# Side-chain replacements in an antibody Fv against a DUF2218 domain-containing protein

The target was a DUF2218 domain-containing protein: MAVISQLTLETTEVQRVIKRLGNHWKHKFEVVEQDGKTLIPFSDTDNVLLSFNETHLFAKLTTVDSDATTKLQQVVLNHINRMANQEFDGTWVDAPSE

The starting Fv, with heavy (H:) and light (L:) chains each numbered sequentially, was: VH: QVQLQESGPGLVKPSETLSLTCTVSGFPVNDDPNHWVRQAPGKGLEWLGVIWSDAETDYNTPFTSRLTISVDTSKNQFSLKLSSVTAADTAVYYCARELFDAFDHWGQGTLVTVSS VL: EIVLTQSPDFQSVTPKEKVTITCRASQSVDDSLHWYQQKPDQSPKLLIKHASTLESGIPSRFSGSGSGTDFTLTINSLEAEDAATYYCQQSLRLPLTFGQGTKLEIK

Modelled complex:
């Protein structure tokens, strides 16, 4: 049963940050860029989907269990912070399963 | 066969601009972030800045007013300019590639001496 | 800025000894901590990435451990060619920072 959590960050540098994240992880994962969204499949069961509008970055994390959730939430936010050269005060919120 | 090699003048006068080029081979210069790091004689390593694959830059705080890093993809090179140099800028300058957060390849380093 | 403090600054060592170098971060860097070896008049060489992952081509006598703020580089049977200065480096946050270095010399 998948665990879904979402992060919403306010930034105007969204496309740059998402592109840097995709480029960073393409050497290890099969990153997919389609329809303005970027999917990073950390494993067969865990992935993050990145999307944006003019003022916000959205991250939807799908994980196999709560241990993977805790670890990958930290990994994703830390890398967003590094790619943006900014420390965001983001809080992950639970979302309905798809 | 990834290689990076620094080039440029080894002697720069105070108040002038230090200018170095890193020539990259074995991968496209705009594939991954590239960095400049320096080491004053007998001292440790100091990170100067990064040029990202999108050609944007981030610099270490003390250098934000004096440092410019740029890239020329047609020559597979990236460059460093440090203006208004003093004797404190005397160091070995390294270029390095970042892969998976670590500097997996470094140039051989070039000593730049700031002296009248 | 995240400050990395290495210990010791200098150590004189005998071949075949087990050598331990520590790196302490001023705040958590998770596992975003890397180790480099720099021999005299040479550029740094990556040894360990992400605290504990041995870089390809690096001898298995090198190992790394730790997470958060406390990290250790271990050389399990020192060889003469391991005389060098060792640096830790964090990649969690810009500006990227290095420890001050630990110099190993052979007795």
């Amino acid at each position: 049963m998948a665990v879904i959590s979402q992060l919403t960050l306010e930034t105007t540098e969204v496309q740059r940050v998402i592109k840097r994240l995709g480029n960073h992880w393409k050497h290890k994962f099969e990153v997919v860029e389609q329809d303005g969204k970027t999917l990073i499949p950390f494993s067969d069961t865990d992935n993050v989907l990145l999307s944006f509008n003019e003022t916000h970055l959205f991250a939807k994390l799908t994980t196999v269990d709560s241990d993977a959730t805790t670890k990958l939430q930290q990994v994703v936010l830390n890398h967003i912070n590094r790619m943006a050269n900014q420390e965001f005060d983001g809080t992950w919120v639970d979302a309905p399963s798809e | 066969q990834v290689q990076l090699q620094e080039s440029g003048p080894g002697l720069v006068k105070p108040s002038e601009t230090l200018s170095l080029t890193c020539t990259v081979s074995g991968f496209p210069v705009n594939d991954d972030p590239n960095h400049w790091v320096r080491q004053a004689p007998g001292k440790g390593l100091e990170w100067l800045g990064v040029i990202w694959s999108d050609a944007e830059t981030d610099y270490n705080t003390p250098f934000t007013s004096r440092l410019t890093i740029s890239v020329d993809t047609s020559k597979n090179q990236f460059s460093l300019k440090l203006s208004s140099v003093t004797a404190a800028d005397t160091a070995v300058y390294y270029c390095a590639r970042e892969l998976f957060d670590a500097f997996d390849h470094w140039g051989q380093g070039t000593l730049v001496t700031v002296s009248s | 800025e995240i400050v990395l403090t290495q210990s010791p600054d200098f150590q004189s060592v005998t071949p075949k000894e087990k050598v331990t170098i520590t790196c302490r971060a001023s705040q958590s860097v998770d596992d975003s901590l890397h180790w480099y070896q720099q021999k005299p008049d040479q550029s740094p060489k990556l040894l360990i990435k992400h605290a504990s992952t041995l870089e390809s081509g690096i001898p298995s006598r090198f190992s790394g451990s730790g997470s958060g703020t406390d990290f250790t580089l271990t050389i399990n049977s020192l060889e003469a060619e391991d005389a060098a200065t060792y640096y830790c480096q964090q990649s969690l946050r810009l500006p990227l920072t290095f420890g001050q270095g630990t110099k190993l010399e052979i007795k």

All structures and outcomes here were predicted by computation, and none was measured in an experiment.

## Step 1: L:Leu92Glu

L:Leu92Glu, in CDR-L3, ranked far worse than the starting design, which remained the reference, meaning the best design so far. The leucine had rested against target Asn78. The variant could not be placed reliably on the target, so a penalty for burying charge there was only a possible explanation.

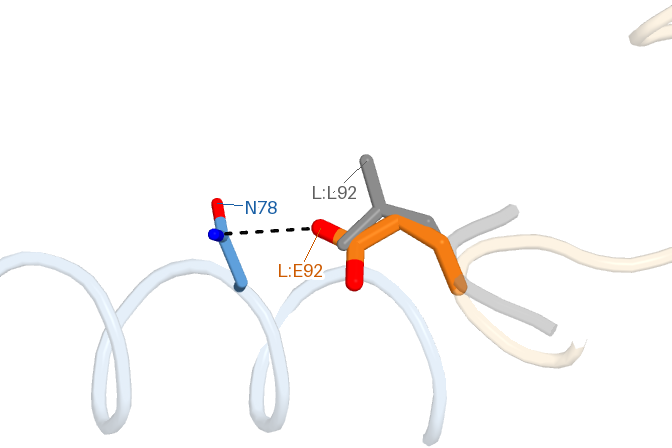
L:Leu92Glu beside target Asn78, with the old side chain gray, the new one orange and the target blue. Each close-up shows one of several predicted models, with close polar atoms joined by dashes; the text counts only contacts that most of the models share.

## Step 2: H:Phe100Glu

With H:Phe100Glu in CDR-H3, the ranking was essentially unchanged, and the reference stood. The ring had lain against target His27 and Lys28, whereas glutamate only grazed target His24. The aromatic contacts therefore seemed dispensable.

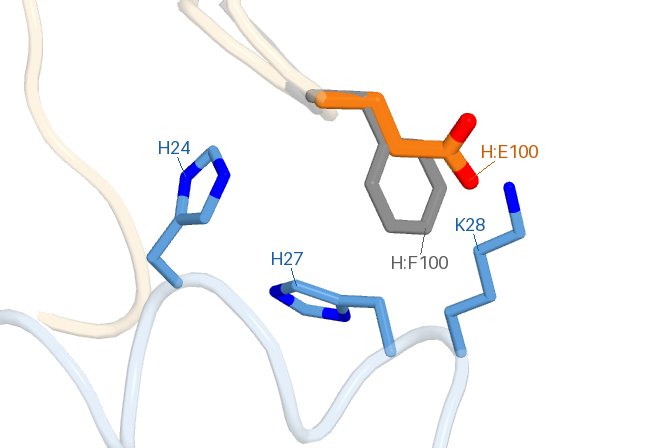
H:Phe100Glu with target His24, His27 and Lys28.

## Step 3: H:Pro33Glu

The CDR-H1 replacement H:Pro33Glu ranked better and became the reference. Proline had made no lasting contact, while glutamate lay against target His24 and hydrogen-bonded to it. H:Asp101 also gained a hydrogen bond to that histidine, H:Asp31 formed a salt bridge with target Lys26, and H:Ser53 settled against target Asn23, although H:Asp32 lost its packing with target His27. The benefit may have come from this wider adjustment.

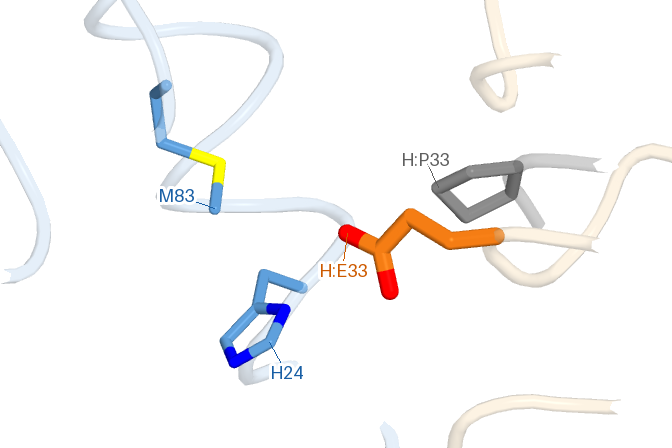
H:Pro33Glu with target His24 and Met83.

## Step 4: L:Asp30Gly

L:Asp30Gly, in CDR-L1, ranked level with the reference and was not kept. Hydrogen bonds to target Gln74 and Asn78 disappeared, as did the salt bridge from neighbouring L:Asp31 to target Lys71. These bonds apparently added little, as often happens when water can satisfy the same groups.

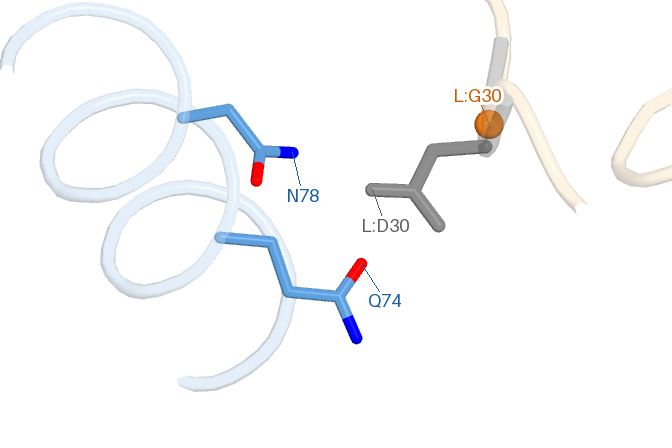
L:Asp30Gly with target Gln74 and Asn78.

## Step 5: L:Asp30Ser, L:Asp31Lys and L:Leu94Ile

Together, L:Asp30Ser, L:Asp31Lys and L:Leu94Ile ranked far worse and were dropped. In the reference, L:Asp30 had contacted target Gln74 and Asn78, L:Asp31 target Lys71, and L:Leu94 target Asn85. No dependable binding geometry emerged for the variant. The new lysine may have repelled target Lys71, but no replacement could be blamed individually.

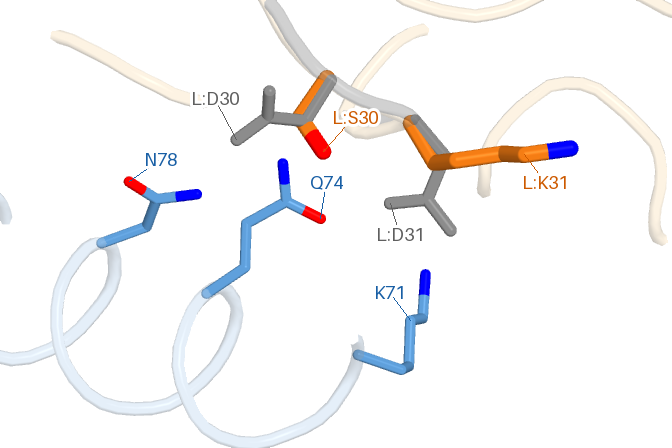
L:Asp30Ser and L:Asp31Lys, overlaid on the reference pose, with target Lys71, Gln74 and Asn78.

## Step 6: H:Asp58Gln

The design ranked worse with H:Asp58Gln in CDR-H2, so aspartate stayed. Either residue hydrogen-bonded to target Asn85, but with glutamine, L:Leu94 lost its contact with that asparagine. The longer, neutral side chain may have disturbed this shared site, and a new salt bridge from H:Glu33 to target Arg82 evidently did not compensate.

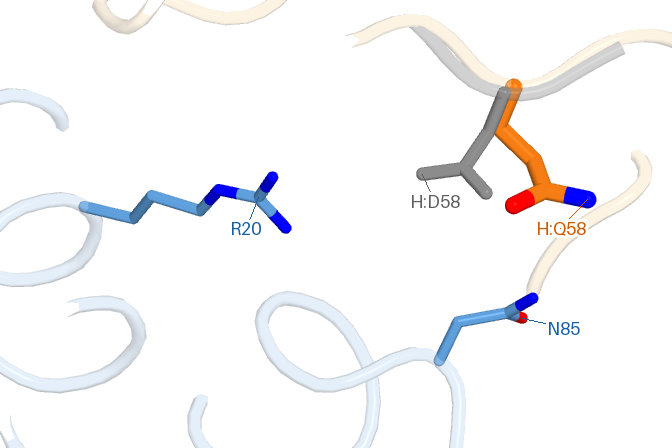
H:Asp58Gln with target Arg20 and Asn85.

## Step 7: H:Phe100Asp

H:Phe100Asp ranked better and was carried forward. Aspartate gave up the ring's contact with target His27 but stayed against target Lys28, now forming a salt bridge. Glutamate had offered the same charge in step 2 without making that bridge. The shorter side chain probably placed its carboxylate more suitably, although the reference had also changed in between.

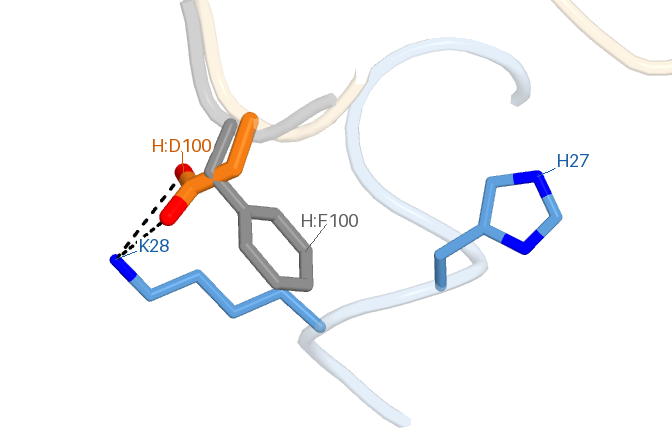
H:Phe100Asp with target His27 and Lys28.

## Step 8: L:Asp31Ser

L:Asp31Ser made no appreciable difference to the ranking and was left out. Serine lost the CDR-L1 salt bridge to target Lys71 and found no steady partner. Loss of that bridge alone was thus unlikely to explain step 5.

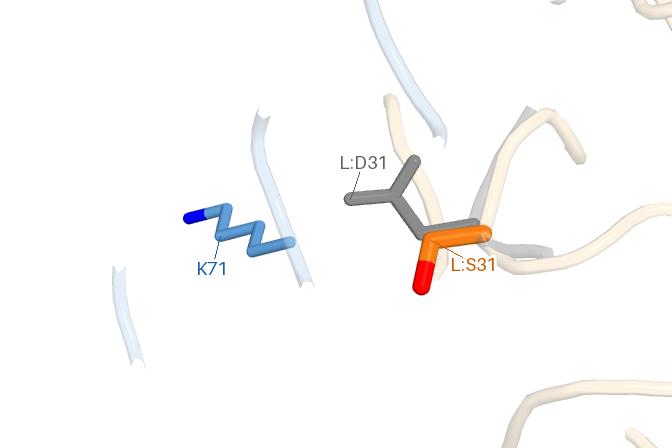
L:Asp31Ser with target Lys71.

## Step 9: L:Asp30Met

The L:Asp30Met variant ranked about the same, leaving the reference in place. Methionine exchanged a hydrogen bond to target Asn78 for packing against that residue and target Gln74, while L:Asp31 lost its salt bridge. Like glycine before it, methionine suggested a permissive position.

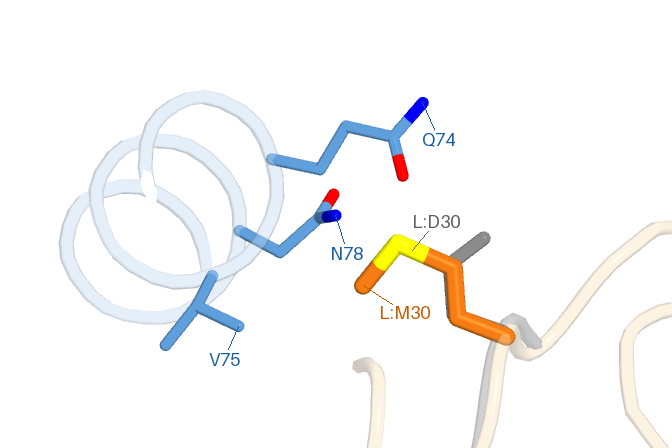
L:Asp30Met with target Gln74, Val75 and Asn78.

## Step 10: H:Asp101His

H:Asp101His, in CDR-H3, ranked far worse and was discarded. Aspartate had hydrogen-bonded to target His24 and His79 and formed a salt bridge with target Arg82. Histidine still touched these residues, but lost the salt bridge and the hydrogen bond to His24. A compact negative charge seemed to matter more here than contact alone.

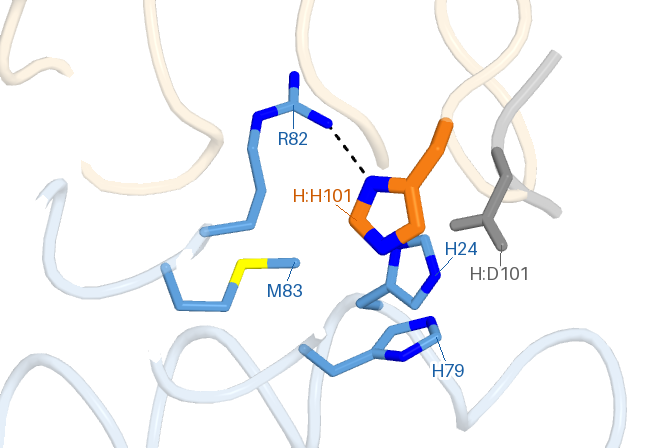
H:Asp101His with target His24, His79, Arg82 and Met83.

## Step 11: H:Asp32Ser, L:Arg93Lys and L:Leu96Phe

The combination of H:Asp32Ser, L:Arg93Lys and L:Leu96Phe ranked better, and all three entered the reference. In CDR-H1, serine gave up a hydrogen bond to target His27, while H:Asp31 gained a backbone hydrogen bond to it. In CDR-L3, lysine preserved the salt bridge to target Glu87, and phenylalanine lay against target Arg82, which leucine had scarcely reached. Aromatic rings pair well with arginine's flat, charged end, but this replacement was never tested alone.

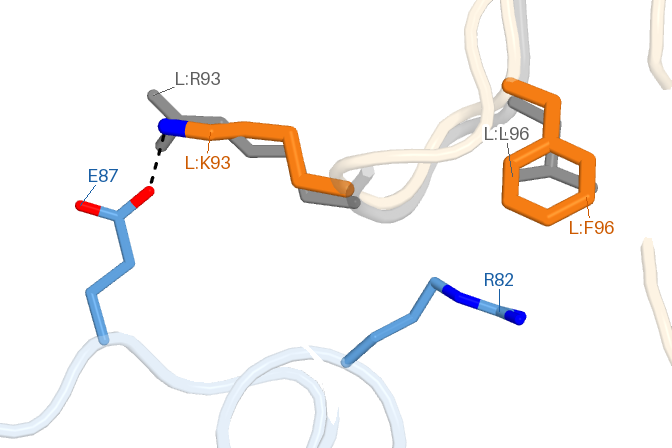
L:Arg93Lys and L:Leu96Phe with target Arg82 and Glu87.

## Step 12: H:Asp101Tyr

A far worse ranking followed H:Asp101Tyr, and aspartate was retained. Tyrosine kept a hydrogen bond to target His79 and leaned on target Arg82, but lost the salt bridge and the bond to target His24. As with histidine, a larger ring apparently could not stand in for the carboxylate.

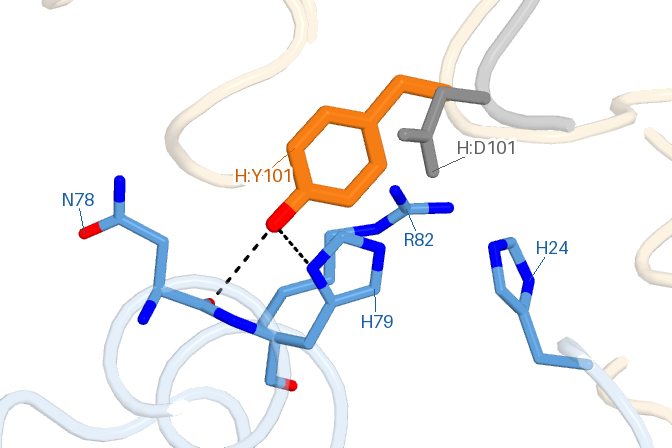
H:Asp101Tyr with target His24, Asn78, His79 and Arg82.

## Step 13: H:Glu33Gly

H:Glu33Gly ranked far worse and was not adopted. Glycine lost both the hydrogen bond and the packing with target His24. It also allows more backbone freedom, so a loosened CDR-H1 was another possible cause.

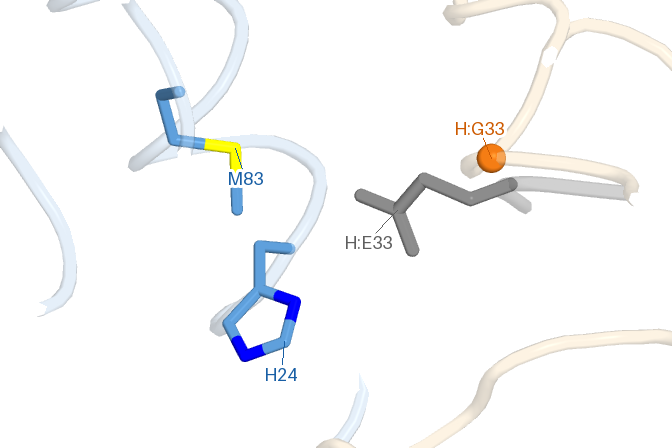
H:Glu33Gly with target His24 and Met83.

## Step 14: H:Asp54Thr

The ranking held steady with H:Asp54Thr in CDR-H2, and the reference was unchanged. Threonine replaced the salt bridge to target Arg20 with a hydrogen bond and nestled against target Arg16, Lys19 and Arg20. The broader contact may have offset the lost charge.

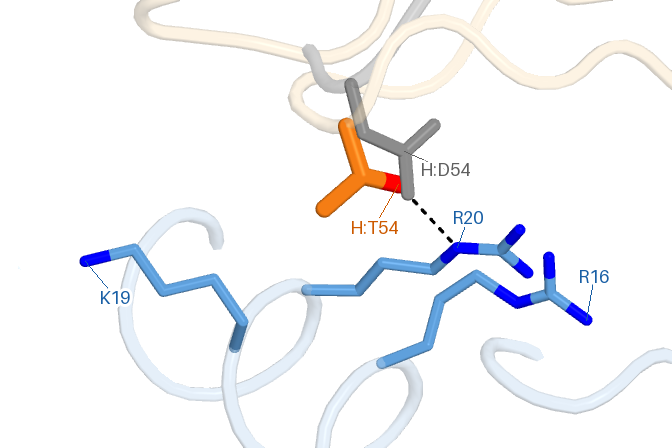
H:Asp54Thr with target Arg16, Lys19 and Arg20.

## Step 15: H:Asp31Tyr, H:Asp58His and H:Asp101Tyr

Combining H:Asp31Tyr, H:Asp58His and H:Asp101Tyr gave a design that ranked far worse and was set aside. H:Asp31 had engaged target Lys26 and His27, H:Asp58 target Asn85, and H:Asp101 target His24, His79 and Arg82. The variant's placement was too uncertain to assign contacts. H:Asp101Tyr had been very costly alone, so little could be inferred about its companions.

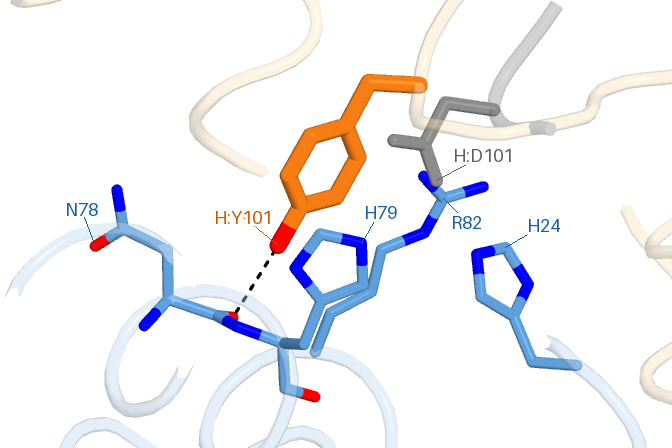
H:Asp101Tyr with target His24, Asn78, His79 and Arg82.

## Step 16: H:Glu33Pro

H:Glu33Pro, a return to the starting residue, ranked on a par with the reference, which kept glutamate. Proline lost the contacts with target His24, just as glycine had, so their loss could not by itself explain step 13. Proline's rigidity may have preserved a loop shape that glycine could not. The contacts did not reveal why glutamate's advantage in step 3 had faded, though the intervening replacements may have contributed.

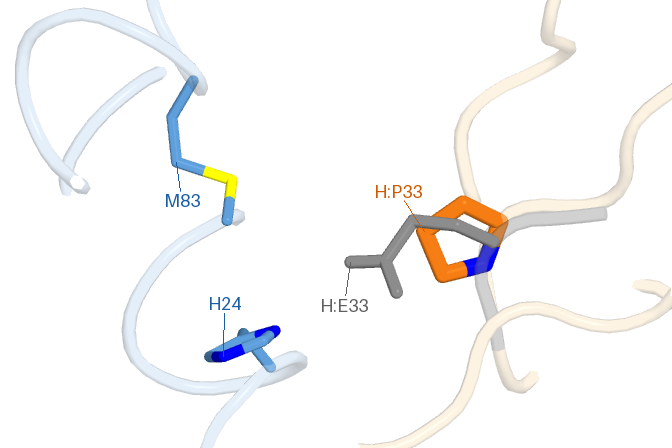
H:Glu33Pro with target His24 and Met83.

## H:Asp32Ser, H:Pro33Glu, H:Phe100Asp, L:Arg93Lys and L:Leu96Phe together

The best design overall was the reference from step 11, carrying these five replacements. It ranked far better than the start, and its interface was predicted with confidence.

Its sequence was: VH: QVQLQESGPGLVKPSETLSLTCTVSGFPVNDSENHWVRQAPGKGLEWLGVIWSDAETDYNTPFTSRLTISVDTSKNQFSLKLSSVTAADTAVYYCARELDDAFDHWGQGTLVTVSS VL: EIVLTQSPDFQSVTPKEKVTITCRASQSVDDSLHWYQQKPDQSPKLLIKHASTLESGIPSRFSGSGSGTDFTLTINSLEAEDAATYYCQQSLKLPFTFGQGTKLEIK

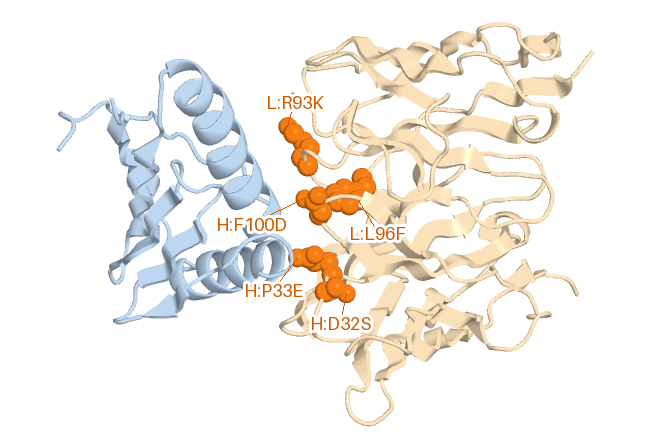
The whole complex, with the target pale blue, the binder pale orange and side chains that differ from the start as orange spheres.

## What the predictions favored

The predictions favored well-placed acidic side chains against this target's basic, histidine-rich surface. The clearest requirement was H:Asp101, which engaged the helical target residues His24, His79 and Arg82. That arginine also met H:Glu98, L:Phe96 and, through a backbone hydrogen bond, L:Ser91. Short acids were likewise preferred at H:100, facing target Lys28, and H:58, facing target Asn85. Leucine suited L:92 beside target Asn78, while H:33 accepted glutamate or, in the later background, proline. H:Trp52 covered target Arg20 and Met83 but was never varied.

Single replacements at L:30, L:31 and H:54 were tolerated even when hydrogen bonds or salt bridges were lost. The predictions argued against bulky rings at H:101, glycine at H:33, glutamate at L:92 and glutamine at H:58. Less certainly, they also cautioned against a positive charge at L:31, opposite target Lys71.